Mutating a minibinder against the tail terminator

The target was the tail terminator protein: MTEPLDDEEPETPEPPEPEILNEGPADAETFVVKWLGEVYRAANTRRPGDPLPFLLIQQVAGKENLDESTADPVVQVDILCDKVDGEDAARDIKDRVHRRMLLLGRYLEMDGTLDWMKVFESPRRLEYTNDKVIRYTARYQFGQTYEQIA

The starting binder was: SDFDYDPKNELMYRFTKARLKELAKYDPKVAKALEKELEKAKKDHDEERMKQVARLIRLALEKAKKEAEAAQ

Predicted starting complex, target first:
């Protein structure tokens, strides 16, 4: 009796129907949190009492193309600074954060998960309801190819 | 604000060129072909084509690195 041969499957097998899509993009928020976290406190959630300066990282937009298995997330970086430290300190922090993001374009070693990146919106001052906080916001966009999910 | 940034995504081009130079160390023929496509996309101001070429360069580099590691 011959053992079954897996390569006897039809040349055009119908793909299995997963209950949940088994591929997707890497987590762009986590990537940016790790990259900026080397310079300032960064996270995707800010709790009351978290010290300033603080970088709040949130994916705020992006399209996915299932035919090409790609995602184009837009990641927002909110740069939150203590007004007590002054306007010049806040501008310096915002410039340093932006330069850190631009530096990412020169370092390709981070697993190569990014197909491309661009500045979506350069840092700009944005009013904040808490008048003790100076806020700058910037947006960066990444191109990603889906990876298999174990 | 708008003083120096080229909306044709100069960061994307520079990032992709750096990766292309690395690819050339492993597979110069593929790197040369993709360089032509990248430069055409830049000349034509074709952002969507540049994104596609950047993806191809990343995938080619990943493949070349895996093959080089397997050969050791």
């Amino acid at each position: 009796m011959t053992e079954p041969l897996d390569d006897e499957e039809p040349e055009t097998p119908e793909p299995p129907e997963p209950e949940i899509l088994n591929e997707g993009p890497a987590d762009a928020e986590t990537f940016v949190v790790k990259w900026l976290g080397e310079v300032y406190r960064a996270a995707n959630t800010r709790r009351p009492g978290d010290p300033l300066p603080f970088l709040l990282i949130q994916q705020v937009a992006g399209k996915e193309n299932l035919d090409e298995s790609t995602a184009d997330p837009v990641v927002q970086v909110d740069i939150l600074c203590d007004k007590v430290d002054g306007e010049d300190a806040a501008r310096d922090i915002k410039d340093r954060v932006h330069r850190r993001m631009l530096l990412l374009g020169r370092y390709l070693e981070m697993d190569g998960t990014l197909d491309w990146m661009k500045v979506f919106e350069s840092p700009r001052r944005l009013e904040y309801t808490n008048d003790k906080v100076i806020r700058y916001t910037a947006r960066y966009q990444f191109g990603q190819t889906y990876e298999q999910i174990a | 604000s708008d003083f120096d940034y080229d909306p044709k995504n100069e960061l994307m081009y520079r990032f992709t060129k750096a990766r292309l130079k690395e690819l050339a160390k492993y597979d110069p023929k593929v790197a040369k072909a993709l360089e032509k496509e990248l430069e055409k996309a830049k000349k034509d101001h074709d952002e969507e084509r540049m994104k596609q070429v950047a993806r191809l360069i990343r995938l080619a580099l990943e493949k070349a690195k895996k093959e080089a590691e397997a050969a050791q």

All structures here were modelled, and every effect on binding came from a calculation on the interface rather than from an experiment.

The first mutant combined M12->Q and R58->E, and its predicted affinity was far lower. In the starting binder, M12 on helix 1 lay against target W116 and K118. R58 on helix 3 hydrogen-bonded to the backbone of target G112, ran along T113 and L114, and formed a salt bridge with D115. The mutant could not be placed reliably, but a glutamate facing that aspartate would plausibly turn attraction into repulsion.

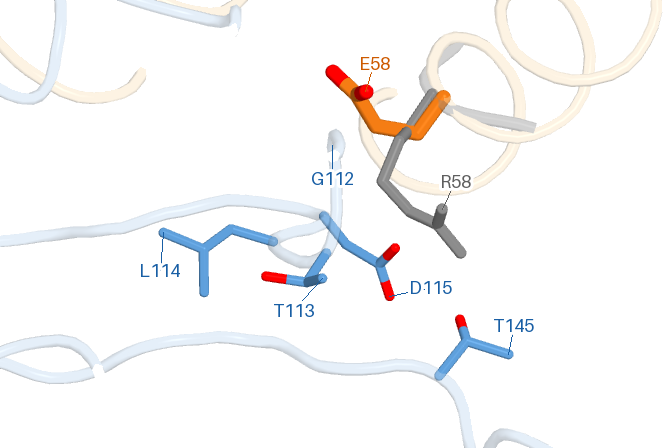
R58->E overlaid on the earlier pose near target T113 and D115, with the old side chain gray, the new one orange and target residues blue. In every panel, a dashed line is a polar contact in that particular model; the discussion ignores those that don't recur across predictions.

Pairing R14->A with R58->V was predicted to be strongly deleterious. Binder R14 had sat near the like charge of target R106, so alanine might have offered relief, whereas valine could not reproduce the salt bridge to target D115. No dependable pose emerged, and the starting design remained the current lead.

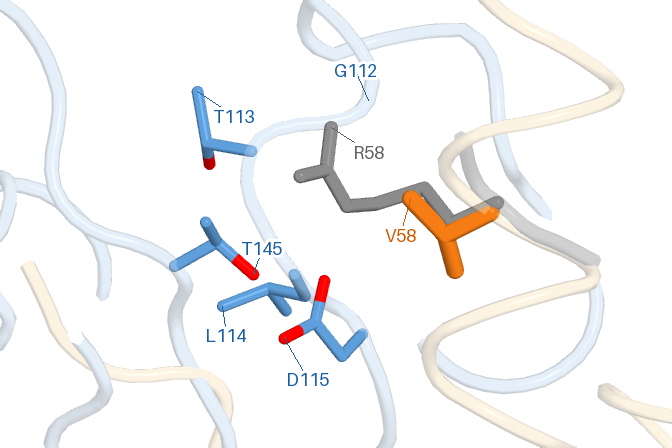
R58->V superimposed on the earlier pose, beside target G112, T113 and D115.

With K8->E and M12->F, predicted affinity was higher. Binder loop position 8 made no stable contact before or after. F12 kept methionine's contacts with target W116 and K118 and added a backbone-to-backbone hydrogen bond with M117, while binder L11 gained target L104. The aromatic ring may have seated helix 1 better against the target strand, although neither mutation was tested alone. This became the current lead.

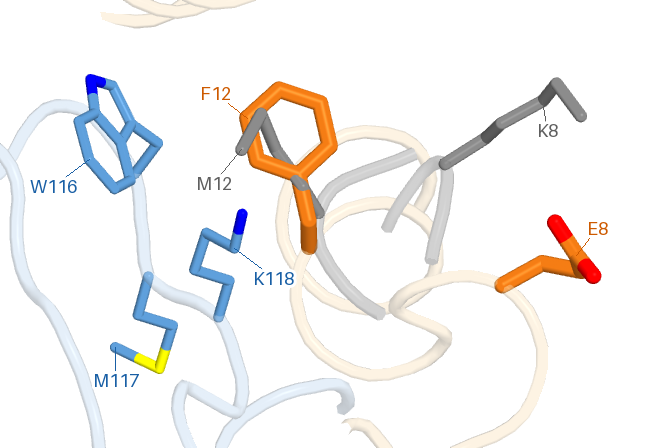
M12->F and K8->E, shown with target W116, M117 and K118.

On that background, D4->L and F15->S lowered predicted affinity. Binder loop position 4 exchanged a glancing contact with target S122 for packing on H98. On helix 1, F15 had rested on target M110, W116 and M117, whereas serine touched G105 and L108. Binder R19 gained contacts around target L108, but L11 lost target L104 and R55 its salt bridge to target E68. Losing the large hydrophobic ring probably outweighed the gains.

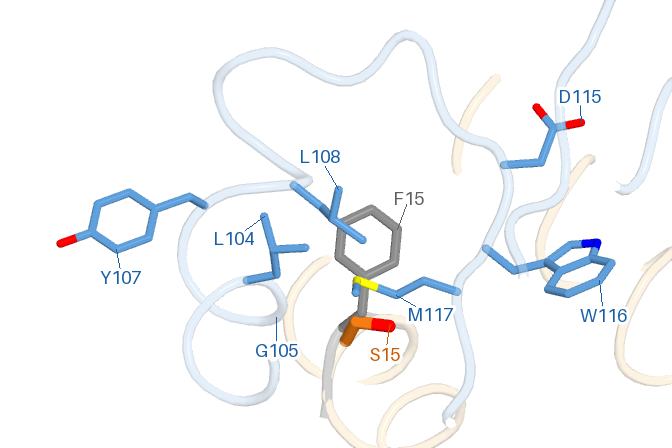
F15->S among target G105, L108, W116 and M117.

A mutant carrying F15->L and R19->F had much lower predicted affinity. Binder R19, a turn along from F15, had hydrogen-bonded to the backbone of target L114 and D115. A phenylalanine side chain cannot donate such bonds, and leucine at 15 would offer less surface to target W116. With no trustworthy pose, both explanations remained inferences.

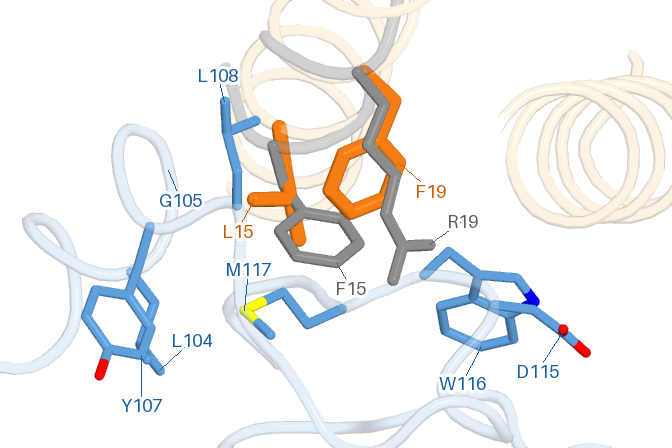
F15->L and R19->F laid over the earlier pose, near target L108, D115 and W116.

D6->T together with R58->E was strongly deleterious in the prediction. Binder D6 was a loop residue without a steady partner, while R58 in the current lead touched target T113, paired with D115 and hydrogen-bonded to T145. The mutant's placement was uncertain, but the charge reversal was the likelier culprit.

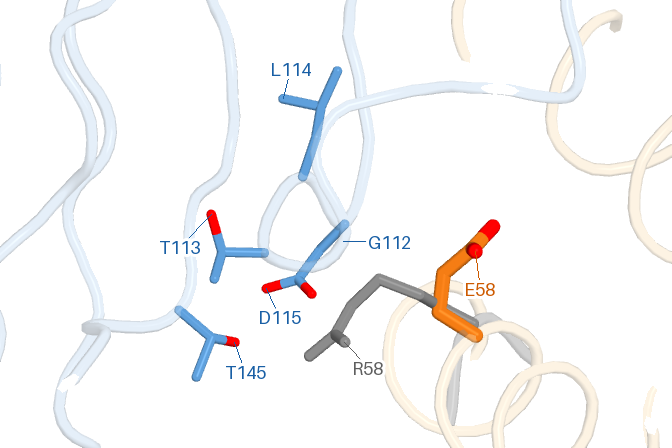
R58->E mapped onto the earlier pose, with target T113, D115 and T145.

Next came A18->S and V30->A, which were predicted to be beneficial. Binder A18 on helix 1 had only grazed target G105 and L108, whereas serine hydrogen-bonded to the G105 backbone. A hydroxyl can satisfy an exposed backbone group while adding little bulk, which may explain the gain. Binder position 30 on helix 2 had no lasting contact either way, though an indirect effect was possible. Both mutations joined the current lead.

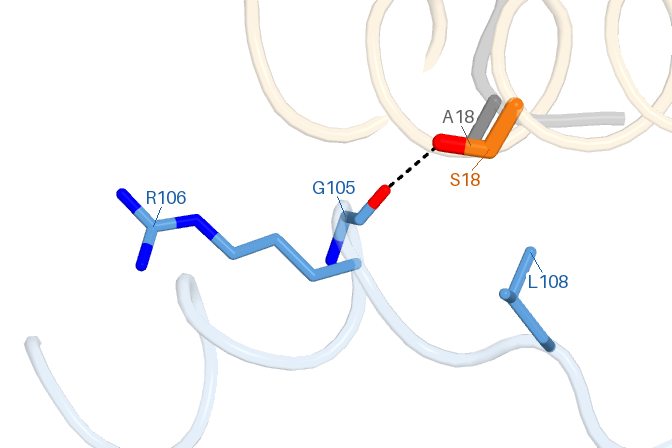
A18->S next to target G105, R106 and L108.

Predicted affinity fell sharply with E8->K and A54->L. In the current lead, binder E8 had acquired a hydrogen bond to target S122, which the return to lysine removed. L54 on helix 3 still touched target W116, as alanine had, but the binder shifted: L11 lost target L104 and V119, while F15 moved onto target L104 and G105. Leucine may have been too bulky beside the tryptophan, though the lost bond could also have mattered.

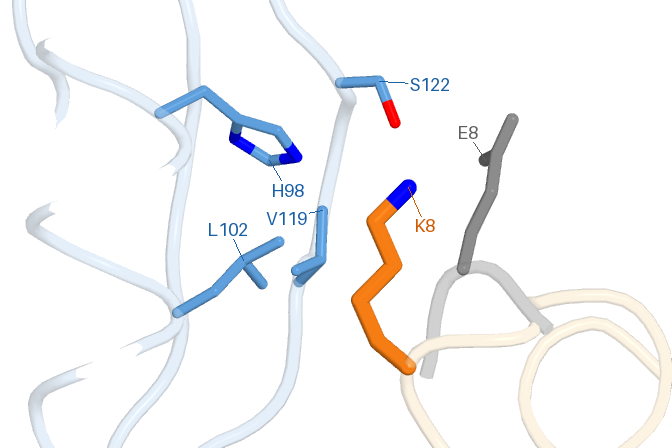
E8->K with target H98, L102, V119 and S122.

The combination of F15->Y and A54->S gave lower predicted affinity. Binder Y15 retained target W116 and M117, added G105, and hydrogen-bonded to the L114 backbone instead of packing on that residue. Binder S54 traded contact with target W116 for a bond to the D115 backbone. Hydroxyls must shed water to enter an interface, and here the new bonds perhaps failed to repay that cost and the lost packing.

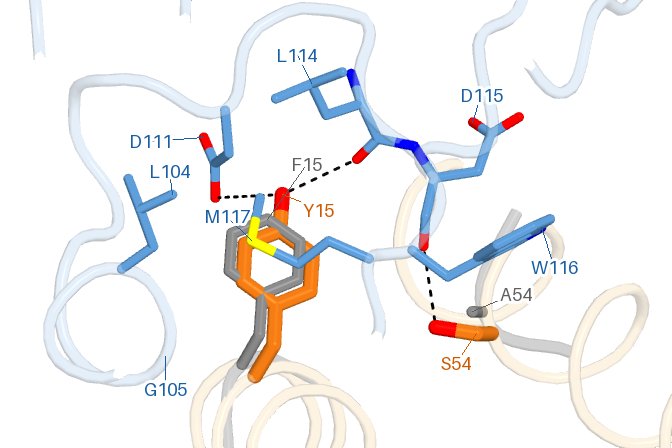
F15->Y and A54->S around target L114, D115, W116 and M117.

L11->W with R19->H was predicted to be deleterious. On helix 1, tryptophan kept leucine's contacts with target L102, L104 and M117 through V119, and also reached Y140. Histidine gave up arginine's contact with target M110 and its bonds to the L114 and D115 backbone, engaging L108 and D111 instead. Binder F12 also lost its backbone bond to target M117, suggesting that extra hydrophobic surface did not replace those polar anchors.

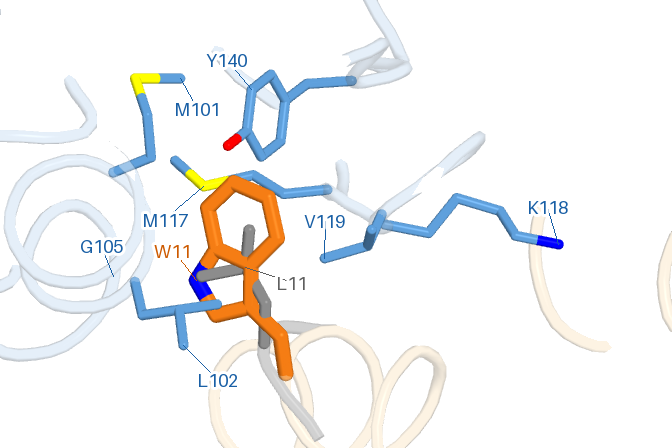
L11->W amid target L102, M117, V119 and Y140.

Introducing F3->Y and R55->Y left predicted affinity about the same. Binder loop position 3 lost a faint contact with target K118. R55 on helix 3 had bonded to target E68 and T145 and touched T70 and D115, and tyrosine kept only D115. Either that network contributed little, or a new hydrogen bond from binder N9 to target K118 compensated. Neither mutation was kept.

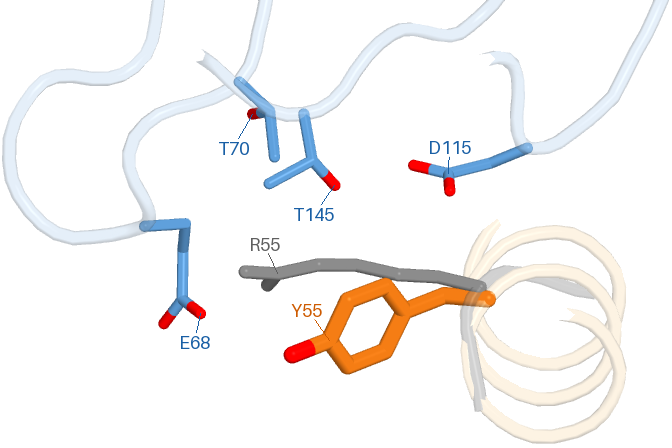
R55->Y facing target E68, T70, D115 and T145.

For R19->H plus E62->R, predicted affinity was far lower. Histidine again lost the backbone bonds to target L114 and D115, this time bonding to the E109 backbone. Binder position 62 on helix 3 left target M110 for a salt bridge with E147. Meanwhile, binder L11 lost target L102, L104 and V119, so the new interactions may have come at the expense of hydrophobic packing.

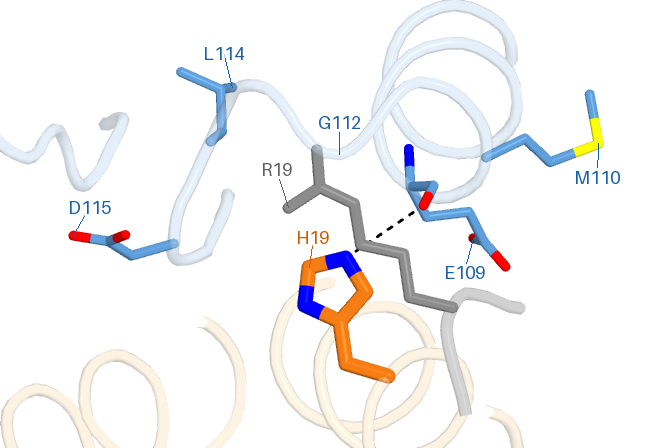
R19->H near target E109, M110, L114 and D115.

R14->M and R55->K together raised predicted affinity. Binder M14 stayed against target G105 without placing a positive charge beside R106. Binder K55 retained the contact with target D115 and the hydrogen bond to T145, and now packed on T145, while giving up E68 and T70. Relief of repulsion was a reasonable explanation, but the two contributions could not be separated. This mutant became the current lead.

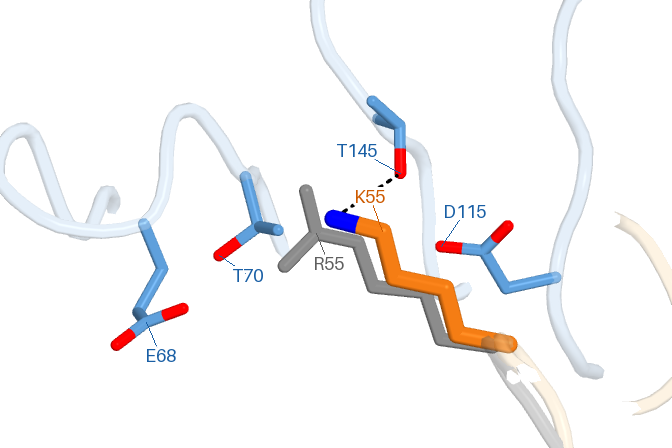
R55->K alongside target E68, T70, D115 and T145.

The pair N9->E and E47->H was computed to be highly deleterious. Both binder positions had faced target K118, with N9 on helix 1 just brushing it and E47 on helix 3 forming a salt bridge. Mostly uncharged histidine would be a poor partner for lysine, and the new glutamate apparently did not compensate, although there was no reliable pose to inspect.

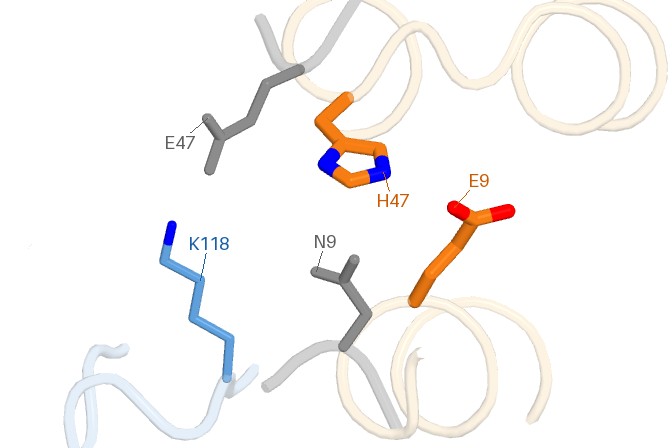
N9->E and E47->H with target K118.

Much lower predicted affinity followed F15->N and R58->P. Binder F15 had been packed against target Y107, L114, W116 and M117, and R58 still held target D115 and T145. The modelling settled on no convincing pose. Polar asparagine probably suited that hydrophobic patch poorly, while proline would remove the salt bridge and might distort helix 3.

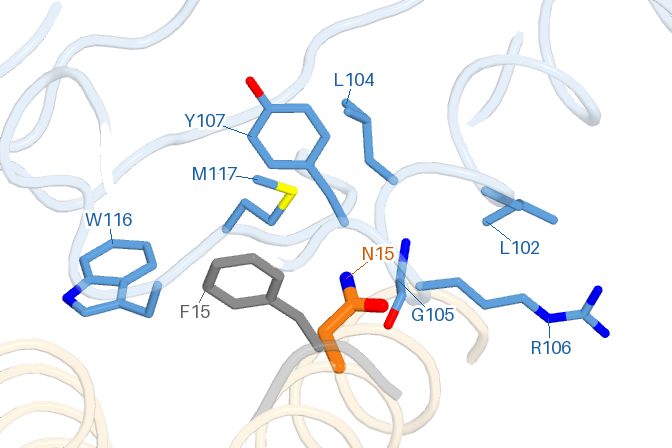
F15->N placed on the earlier pose, among target G105, Y107, W116 and M117.

Combining F15->L with E62->R was predicted to be severely deleterious. Leucine kept target W116 and M117 but lost Y107, L114 and the backbone hydrogen bond with G105. Binder position 62 left target M110 and only skimmed G112, and binder K55 lost its bond to target T145. Leucine may have underfilled the site, though E62->R had also appeared in another very poor mutant.

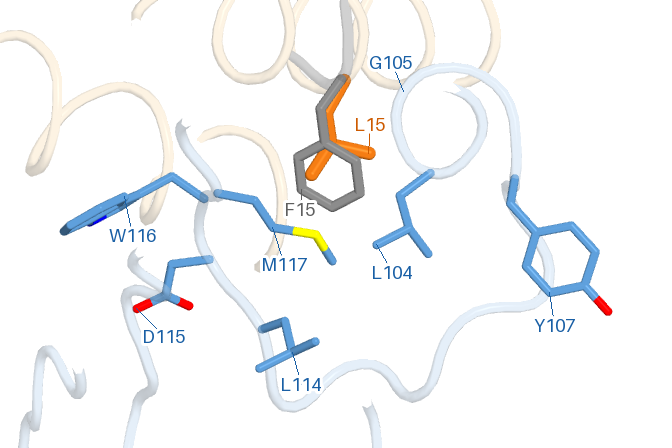
F15->L beside target Y107, L114, W116 and M117.

The best design overall carried K8->E, M12->F, R14->M, A18->S, V30->A and R55->K. Its interface was confidently modelled, and its predicted affinity was far higher than at the start.

Its sequence was: SDFDYDPENELFYMFTKSRLKELAKYDPKAAKALEKELEKAKKDHDEERMKQVAKLIRLALEKAKKEAEAAQ

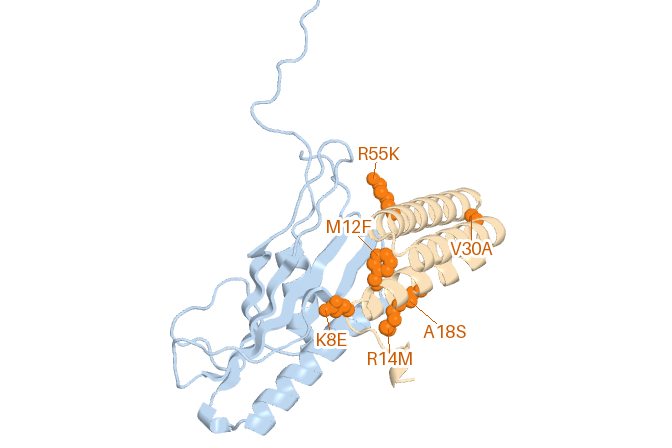
The whole final complex, with the target pale blue, the binder pale orange and side chains that differ from the start as orange spheres.

The predictions favored a hydrophobic center, built from binder helices 1 and 3, on the target strand around W116 and M117. In the binder, that meant leucine at 11, phenylalanine at 12 and 15, and a small nonpolar alanine at 54. Around it, they favored hydrogen-bond donors aimed at the target backbone, with S18 reaching target G105 and R19 reaching target L114 and D115. They also favored complementary charges, with binder R58 opposite target D115 and binder E47 opposite target K118, and uncharged methionine at 14 near target R106. Binder position 55 was more forgiving, with lysine in the best design.

Because the mutations came in pairs, each single-position preference remained an inference. Still, the predictions argued against replacing binder F15, R19, E47 or R58, putting bulk or polarity at 54, enlarging 11 to tryptophan, or placing arginine at 62. Several mutants gained a hydrogen bond or salt bridge yet had lower predicted affinity, so the favored route was to add contacts while preserving the central packing and its polar anchors.